# Nanobody design review: a bacterial STAS-like domain-containing protein

The target is a bacterial STAS-like domain-containing protein: MTQSRVSVAKDFSKYPAGRFIADGPASGEEFRERFLLPALRNNNSLIIELDGTRGYGSSFLEEAFGGAVREGFGPDFVRESIELVTDDESLKEEIYDYIDHGANPE

Starting nanobody, numbered sequentially: DVQLVESGGGLVQPGGSLRLSCAASGFTSSRNMLSWFRQAPGKEREFIGAIYSDGDRAYYAVSEKGRFTISRDNSKNTLYLQMNSLRPEDTAVYYCAARELPDDGEGGITPGYWGQGTLVTVSS

The predicted pose of the binder on its target:
Amino acid sequence: MTQSRVSVAKDFSKYPAGRFIADGPASGEEFRERFLLPALRNNNSLIIELDGTRGYGSSFLEEAFGGAVREGFGPDFVRESIELVTDDESLKEEIYDYIDHGANPE
Amino acid sequence: DVQLVESGGGLVQPGGSLRLSCAASGFTSSRNMLSWFRQAPGKEREFIGAIYSDGDRAYYAVSEKGRFTISRDNSKNTLYLQMNSLRPEDTAVYYCAARELPDDGEGGITPGYWGQGTLVTVSS
Repeated sequence: MTQSRVSVAKDFSKYPAGRFIADGPASGEEFRERFLLPALRNNNSLIIELDGTRGYGSSFLEEAFGGAVREGFGPDFVRESIELVTDDESLKEEIYDYIDHGANPE
Repeated sequence: DVQLVESGGGLVQPGGSLRLSCAASGFTSSRNMLSWFRQAPGKEREFIGAIYSDGDRAYYAVSEKGRFTISRDNSKNTLYLQMNSLRPEDTAVYYCAARELPDDGEGGITPGYWGQGTLVTVSS
């Protein structure tokens, strides 16, 4: 049993940006591939510290979190595998909405 | 401690069917989630689907095409995977996995558990 933790600002980027790896560094796809998918594939829980960045674009968040659903992990499994740590409750709600609609992002 | 024991694996011809079972014990929470994963040689472990102890239906990987059905018998604490129309590409070790869930909904991380796996071989 392993509890994993990642700080977006400290362990990934203070400037998360873009949807895909092809868009440049620190994309939602890159975060998903480096941190989120490994945890999901191993049935591990992941604590994600969200504060300390210069902000989050919707494309970044949707690809990281909604994209995990599209990788085959149903929304409930993704929700129950992460804990979001931030002072911004609206950011949590936005991320959960992307997870819930990951199979049909509109 | 939660313990998970898979059974039902074996050799099956393409187009055949197989039913896997996972006996679960040792839960300390009233809520839990049981899941099926598989791992083919040399590949990443792949999620198949999950079912909650208090839910009325299974949830499947987005890529699942309806050949597999997950069910659960809470009276026997047993998880099932019915696999139909099997293909050689379904050859893998199939794992049962579990997670206990918090009762009060507080954001907490719960430990995950794995069974030892059961081998399914689809071959002529």

Every structure and binding outcome here comes from prediction, not measurement.

## Mutant 1

In the binder's CDR3, Gly108 to Ala and Thr110 to Asn replace residues that respectively graze target Glu83 and make a backbone hydrogen bond to target Ser45. The mutant ranks worse, so the start remains the running best. No reliable pose emerges, leaving the drop unexplained.

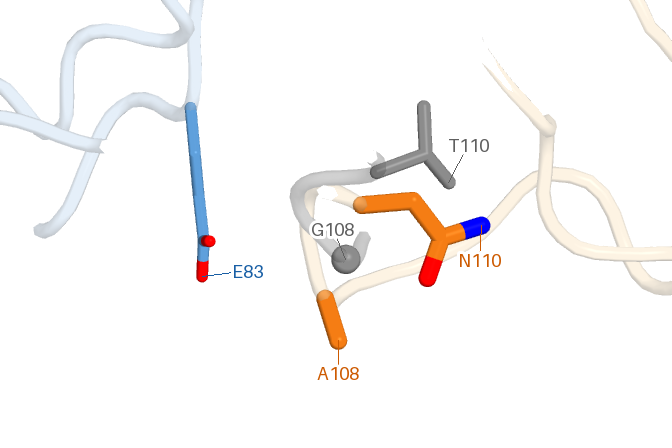
Gly108 to Ala and Thr110 to Asn near target Glu83, with old side chains gray, new ones orange and target residues blue. The close-ups each come from a single predicted structure, whose polar contacts are dashed; the text follows the consensus of the predictions, so the two can differ.

## Mutant 2

Asp56 to Ser in CDR2 joins Asp103 to Arg and Glu106 to Lys in CDR3, all at positions without steady target contact. Computed binding goes up, making this the running best. The new residues also lack steady contacts, though binder Ile109 gains packing against target Ser4. A more positive binder may suit a target site carrying Asp76, Glu80 and Glu83.

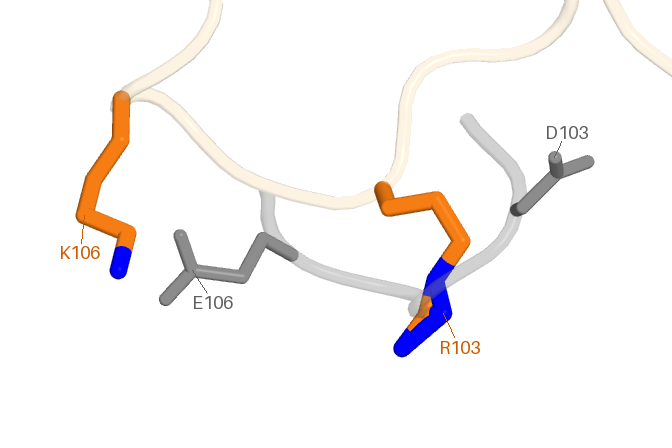
Glu106 to Lys and Asp103 to Arg, with no target residue close enough to draw.

## Mutant 3

Arg99 to Gly and Gly112 to Lys both alter CDR3. Arg99 hydrogen-bonds to target Asn43, Asn44 and Ser81, while Gly112 skims both asparagines. The predicted effect is strongly negative. The binder cannot be placed confidently, plausibly because glycine cannot supply arginine's hydrogen bonds, though the lysine may contribute.

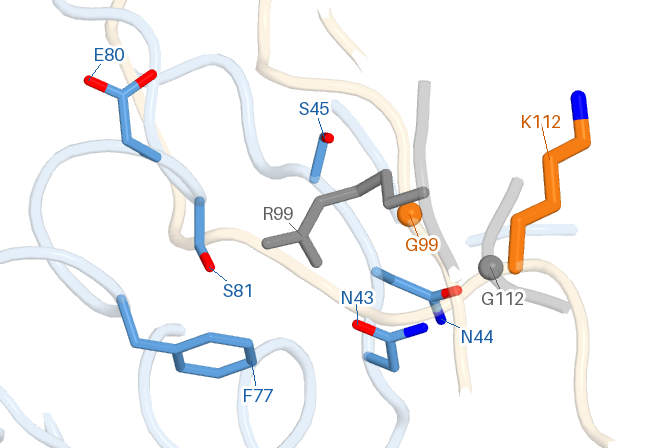
Arg99 to Gly and Gly112 to Lys, overlaid on the earlier pose near target Asn43, Asn44 and Ser81.

## Mutant 4

Tyr59 to Pro replaces a CDR2 residue that packs against and hydrogen-bonds to target Asp76; Thr110 to Asn replaces one now only brushing target Ser45. The pair ranks higher and is carried forward. Pro59 has no steady contact, but Asn110 makes a backbone hydrogen bond to Ser45, and binder Leu101 reaches target Glu80. These CDR3 gains may outweigh contacts lost at binder positions 59 and 62.

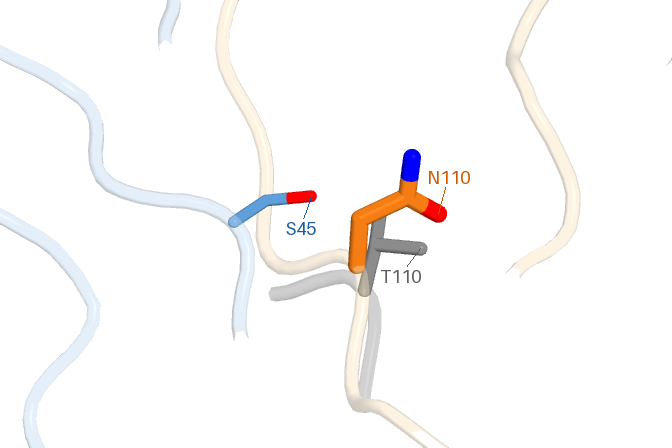
Thr110 to Asn beside target Ser45.

## Mutant 5

Ser35 to Asp in CDR1 accompanies Arg99 to Leu and Gly112 to Lys. Ser35 grazes target Phe77, Arg99 hydrogen-bonds to target Asn43, Glu80 and Ser81, and Gly112 skims target Asn43 and Asn44. Computed binding falls sharply, with no dependable pose. Leucine's side chain cannot hydrogen-bond, and a carboxylate beside Phe77 is probably unfavorable too.

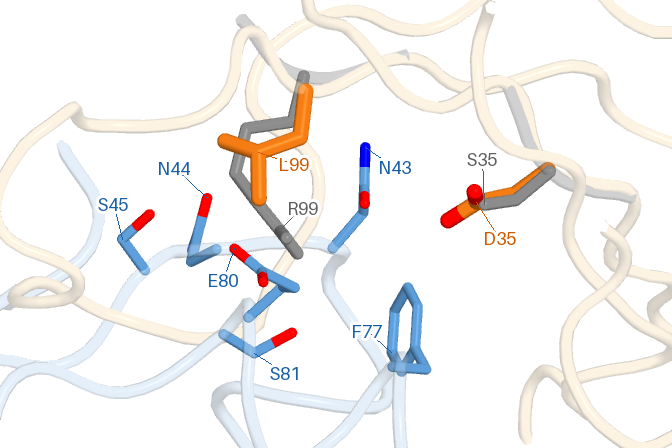
Arg99 to Leu and Ser35 to Asp, overlaid near target Asn43, Phe77 and Ser81.

## Mutant 6

Arg57 to Thr in CDR2 comes with Lys106 to Ser. Arg57 lightly touches target Asp76 and Glu80, and Lys106 brushes target Glu83. The mutant ranks far lower, and its placement is uncertain. Such light contacts explain little, although losing two positive charges near acidic residues may matter.

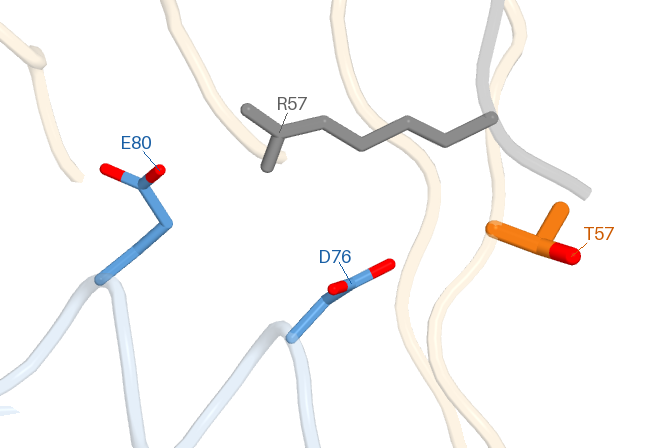
Arg57 to Thr, overlaid near target Asp76 and Glu80.

## Mutant 7

This mutant combines Arg57 to Lys, Arg99 to His and Asn110 to Tyr. The old residues respectively graze target Asp76 and Glu80, hydrogen-bond to target Asn43, Glu80 and Ser81, and bond through the backbone to target Ser45. It ranks far worse. The pose shifts: Lys57 still grazes Asp76 and Tyr110 keeps the backbone bond, but His99 hydrogen-bonds only to Asn43. Histidine likely lacks arginine's reach.

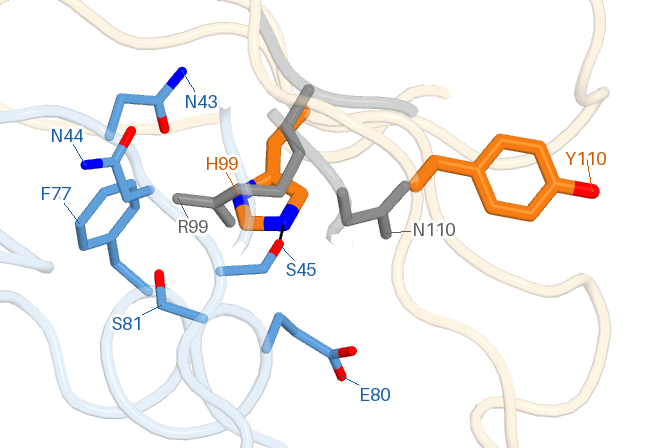
Arg99 to His and Asn110 to Tyr with target Asn43, Ser45, Glu80 and Ser81.

## Mutant 8

Ala50 to Phe enlarges a CDR2 residue brushing target Phe77, and Gly105 to Tyr a CDR3 residue without steady contact. Computed binding is essentially unchanged, and neither is kept. Phe50 packs against target Asp76 and Phe77, and Tyr105 against target Met1, so extra contact need not bring a predicted gain.

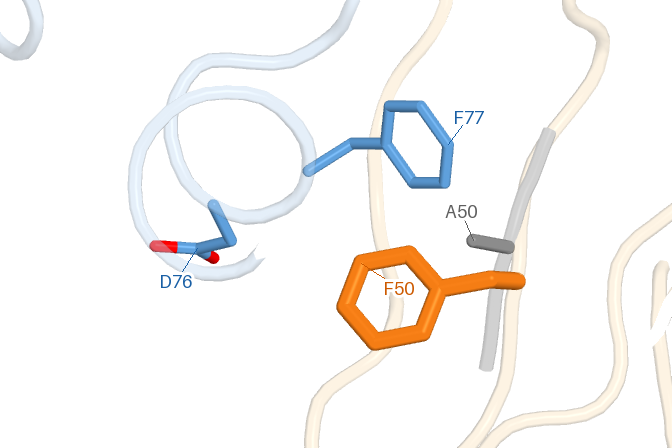
Ala50 to Phe with target Asp76 and Phe77.

## Mutant 9

CDR3 receives Ala97 to Thr, Arg99 to Asp and Lys106 to Arg. Ala97 rests against target Asn43, one of Arg99's hydrogen-bond partners, and Lys106 grazes target Glu83. The predicted effect is large and negative, with no trustworthy pose. Asp99 would put a short, negative side chain near target Glu80, a likely mismatch.

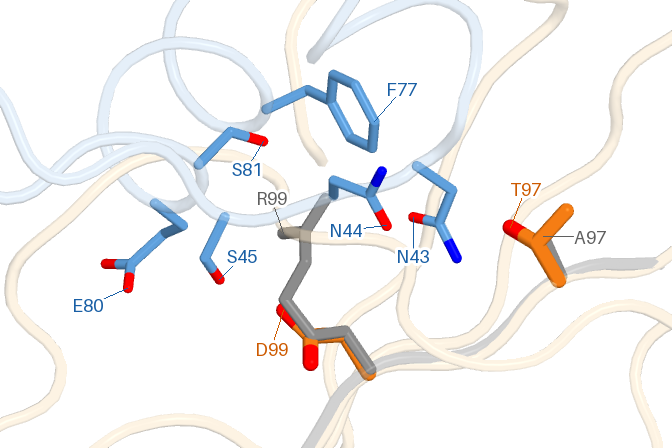
Arg99 to Asp and Ala97 to Thr, overlaid near target Asn43, Glu80 and Ser81.

## Mutant 10

Gly108 to Asn and Gly112 to Gln add polar side chains to CDR3. Gly108 skims target Ile47 and Glu83; Gly112 skims target Asn43 and Asn44. Computed binding drops steeply. No pose is convincing; the amides may crowd the target or distort the loop.

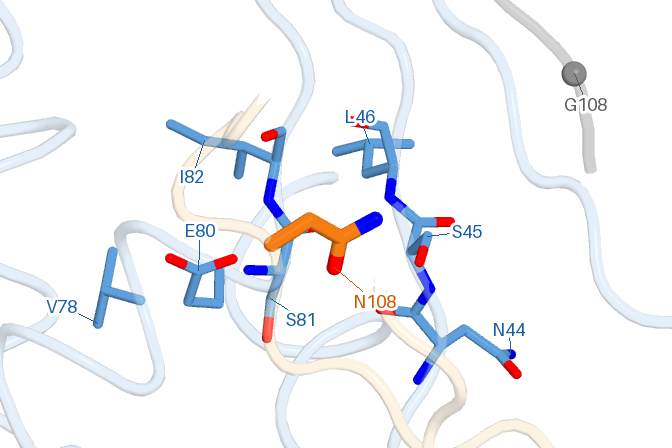
Gly108 to Asn, overlaid near target Ser45, Leu46, Ser81 and Ile82.

## Mutant 11

The replacements are Ser35 to Ile, Arg99 to Asn and Leu101 to Tyr. Ser35 brushes target Phe77, Arg99 bridges target Asn43, Glu80 and Ser81, and Leu101 lies against Glu80. The mutant ranks much lower and has no reliable pose. Asparagine is polar but probably too short to bridge; the two bulkier residues may also interfere.

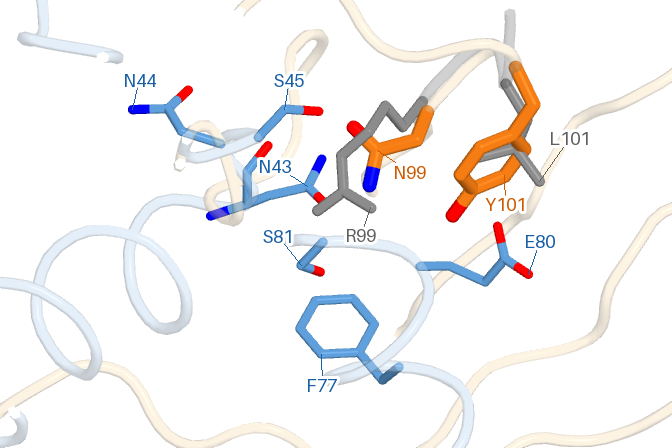
Arg99 to Asn and Leu101 to Tyr, overlaid near target Asn43, Glu80 and Ser81.

## Mutant 12

Tyr52 to Met in CDR2 pairs with Gly108 to Ala. Tyr52 packs against target Asp76 and Glu80 and hydrogen-bonds to Asp76's backbone; Gly108 skims target Ile47 and Glu83. Computed binding rises sharply, giving a new running best.

Met52 retains only the Glu80 contact, while Ala108 packs against target Ser45 and Ile47. Binder Lys106 now leans on target Glu83, and binder Asn110 on target Asn44, with its side chain bonding to Ser45's backbone. Alanine's methyl may seat CDR3 against the target strand, though neither replacement is isolated. Ala108 and Asn110 rank worse together in mutant 1, so context appears to matter.

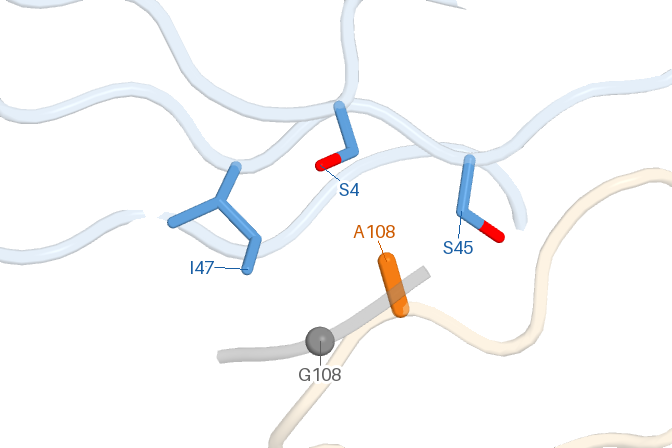
Gly108 to Ala with target Ser4, Ser45 and Ile47, the old binder overlaid on the new pose.

## Mutant 13

Met33 to Arg in CDR1 joins Arg57 to Thr and Gly112 to Ala. Met33 packs against target Phe77 and Glu80, Arg57 grazes target Asp76, and Gly112's backbone hydrogen-bonds to target Asn44. The mutant ranks far worse, without a credible pose. Charge against Phe77 or a methyl at position 112 could each disrupt the fit.

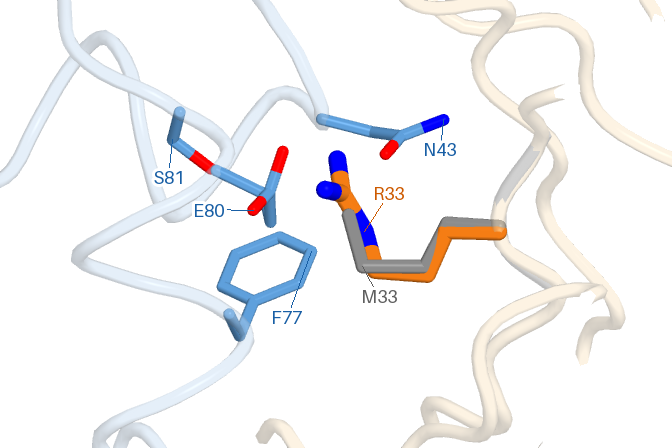
Met33 to Arg, overlaid near target Phe77 and Glu80.

## Mutant 14

Arg57 to Tyr comes with Arg99 to Gly. Arg57 brushes target Asp76, while Arg99 hydrogen-bonds to target Asn43, Ser45, Glu80 and Ser81. Computed binding goes far down, and placement becomes uncertain. Losing Arg99's network is the likeliest cause.

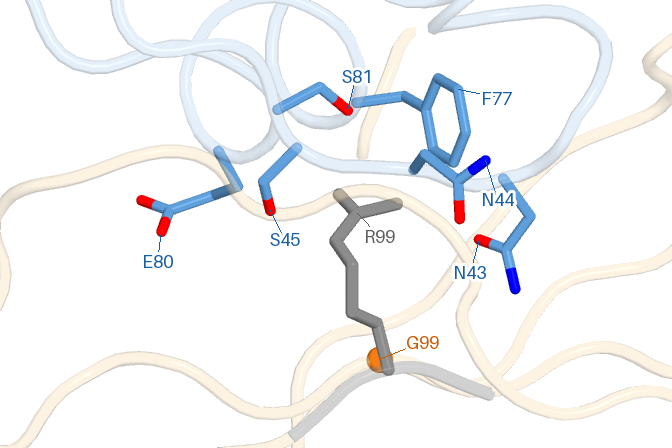
Arg99 to Gly, overlaid near target Asn43, Ser45, Glu80 and Ser81.

## Mutant 15

Arg57 to Thr accompanies Gly107 to Arg and Asn110 to Gly. Arg57 grazes target Asp76, Gly107's backbone bonds to target Glu83, and Asn110 engages target Asn44 and Ser45. The predicted effect is negative. Thr57 still grazes Asp76, Gly110 loses steady contact, and Arg107 lies against Glu83 but close to target Arg5. Charge repulsion and a looser CDR3 may both contribute.

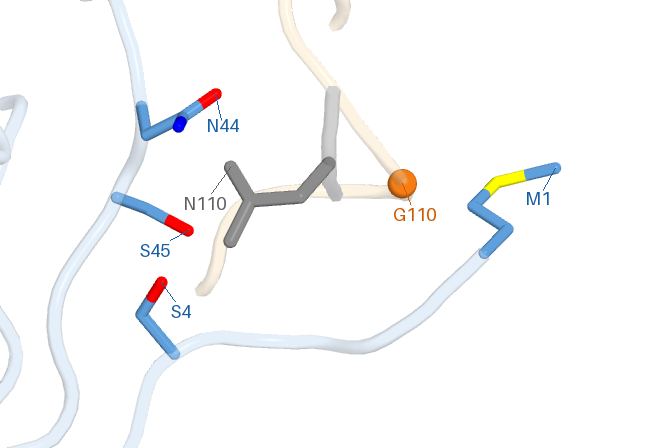
Asn110 to Gly with target Asn44 and Ser45.

## Mutant 16

Arg57 to Asn changes the residue brushing target Asp76, and Ala108 to Gly removes the methyl against target Ser45 and Ile47. This mutant ranks lower. Asn57 packs against Asp76, but Gly108 merely skims target Glu83, which loses its contacts with binder Lys106 and Gly107. The methyl probably helps hold this stretch in place.

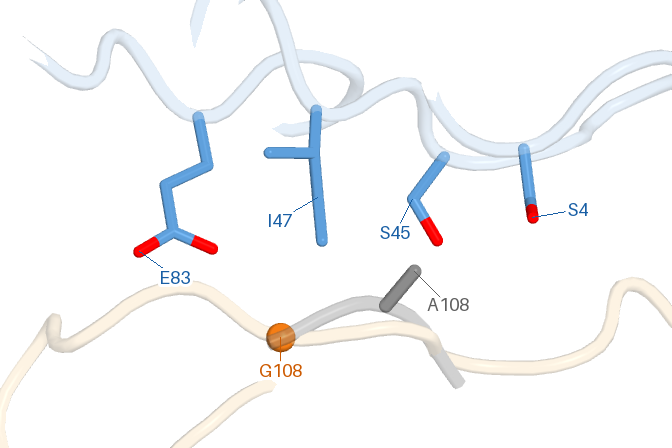
Ala108 to Gly with target Ser45, Ile47 and Glu83.

## Mutant 17

Met52 to Tyr and Arg57 to Asn replace CDR2 residues that respectively rest on target Glu80 and graze target Asp76. Computed binding goes down. Both new residues pack against Asp76, and Tyr52 hydrogen-bonds to Glu80, yet CDR3 loses some contacts with target Asn44, Ser45 and Ile47. Closer CDR2 contact may come at CDR3's expense.

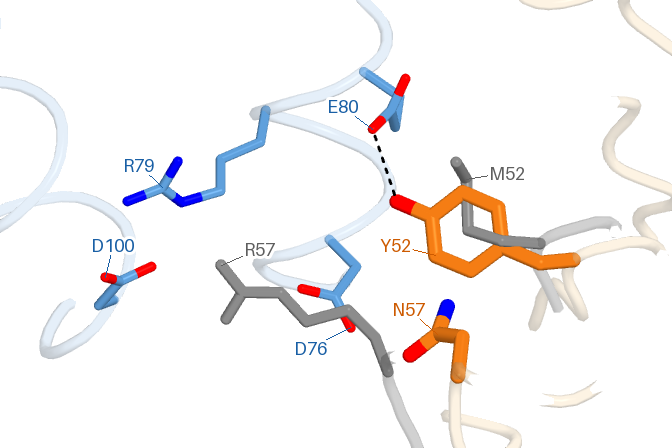
Met52 to Tyr and Arg57 to Asn with target Asp76, Arg79 and Glu80.

## Mutant 18

Arg57 to Asn joins Asn110 to His and Pro111 to Leu. Arg57 brushes target Asp76, Asn110 engages target Asn44 and Ser45, and Pro111 skims Asn44. The combination ranks worse. His110 packs against Ser45 without the hydrogen bond, and Asn57 and Leu111 lack steady contacts. Binder Ala108 also leaves target Ile47, suggesting a less well seated CDR3.

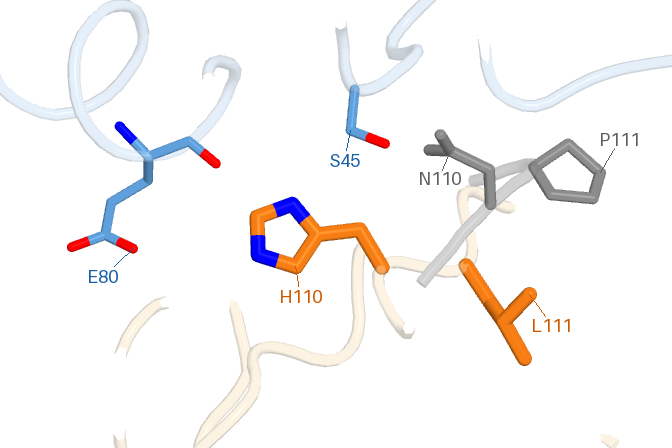
Asn110 to His and Pro111 to Leu with target Ser45 and Glu80, the old binder overlaid on the new pose.

## What the predictions favor

Mutant 12 is the overall best and ranks far better than the start. Its confidently predicted complex carries binder Met52, Ser56, Pro59, Arg103, Lys106, Ala108 and Asn110.

Final sequence: DVQLVESGGGLVQPGGSLRLSCAASGFTSSRNMLSWFRQAPGKEREFIGAIMSDGSRAPYAVSEKGRFTISRDNSKNTLYLQMNSLRPEDTAVYYCAARELPRDGKGAINPGYWGQGTLVTVSS

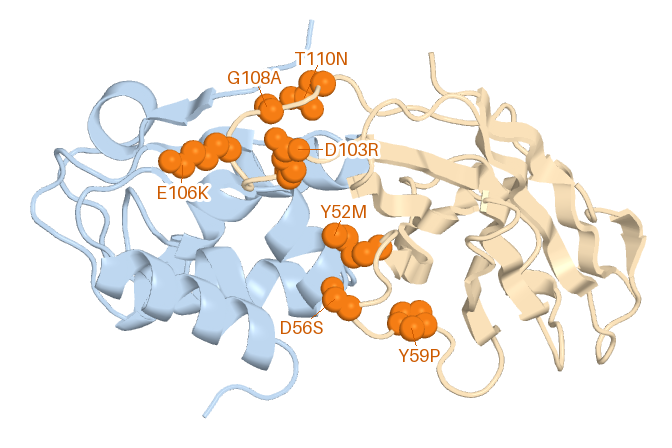
The final complex, with the target pale blue, the binder pale orange and side chains that differ from the start as orange spheres.

The predictions favor a CDR3 seated along target Asn43 to Ile47. Binder Arg99 supplies a long hydrogen-bond donor linking that segment to target Glu80 and Ser81. A small hydrophobic Ala108 meets target Ile47, Asn110's amide reaches target Ser45's backbone, and Gly107 and Gly112 contribute backbone bonds.

Binder Met33, Phe37 and Phe47 give target Phe77 hydrophobic cover. Salt bridges join binder Arg31 to target Glu80 and binder Glu44 to target Arg41. A more positive binder appears to suit the target's acidic patch, provided the charge stays clear of target Arg5.

The predictions argue against replacing binder Arg99 or enlarging Gly112, since every such mutant ranks far worse. Mutants replacing Arg57 also consistently rank lower. All these replacements come with others, so individual blame remains an inference. Added aromatic bulk in CDR2 brings no predicted gain here, and is best avoided where it costs CDR3 contacts.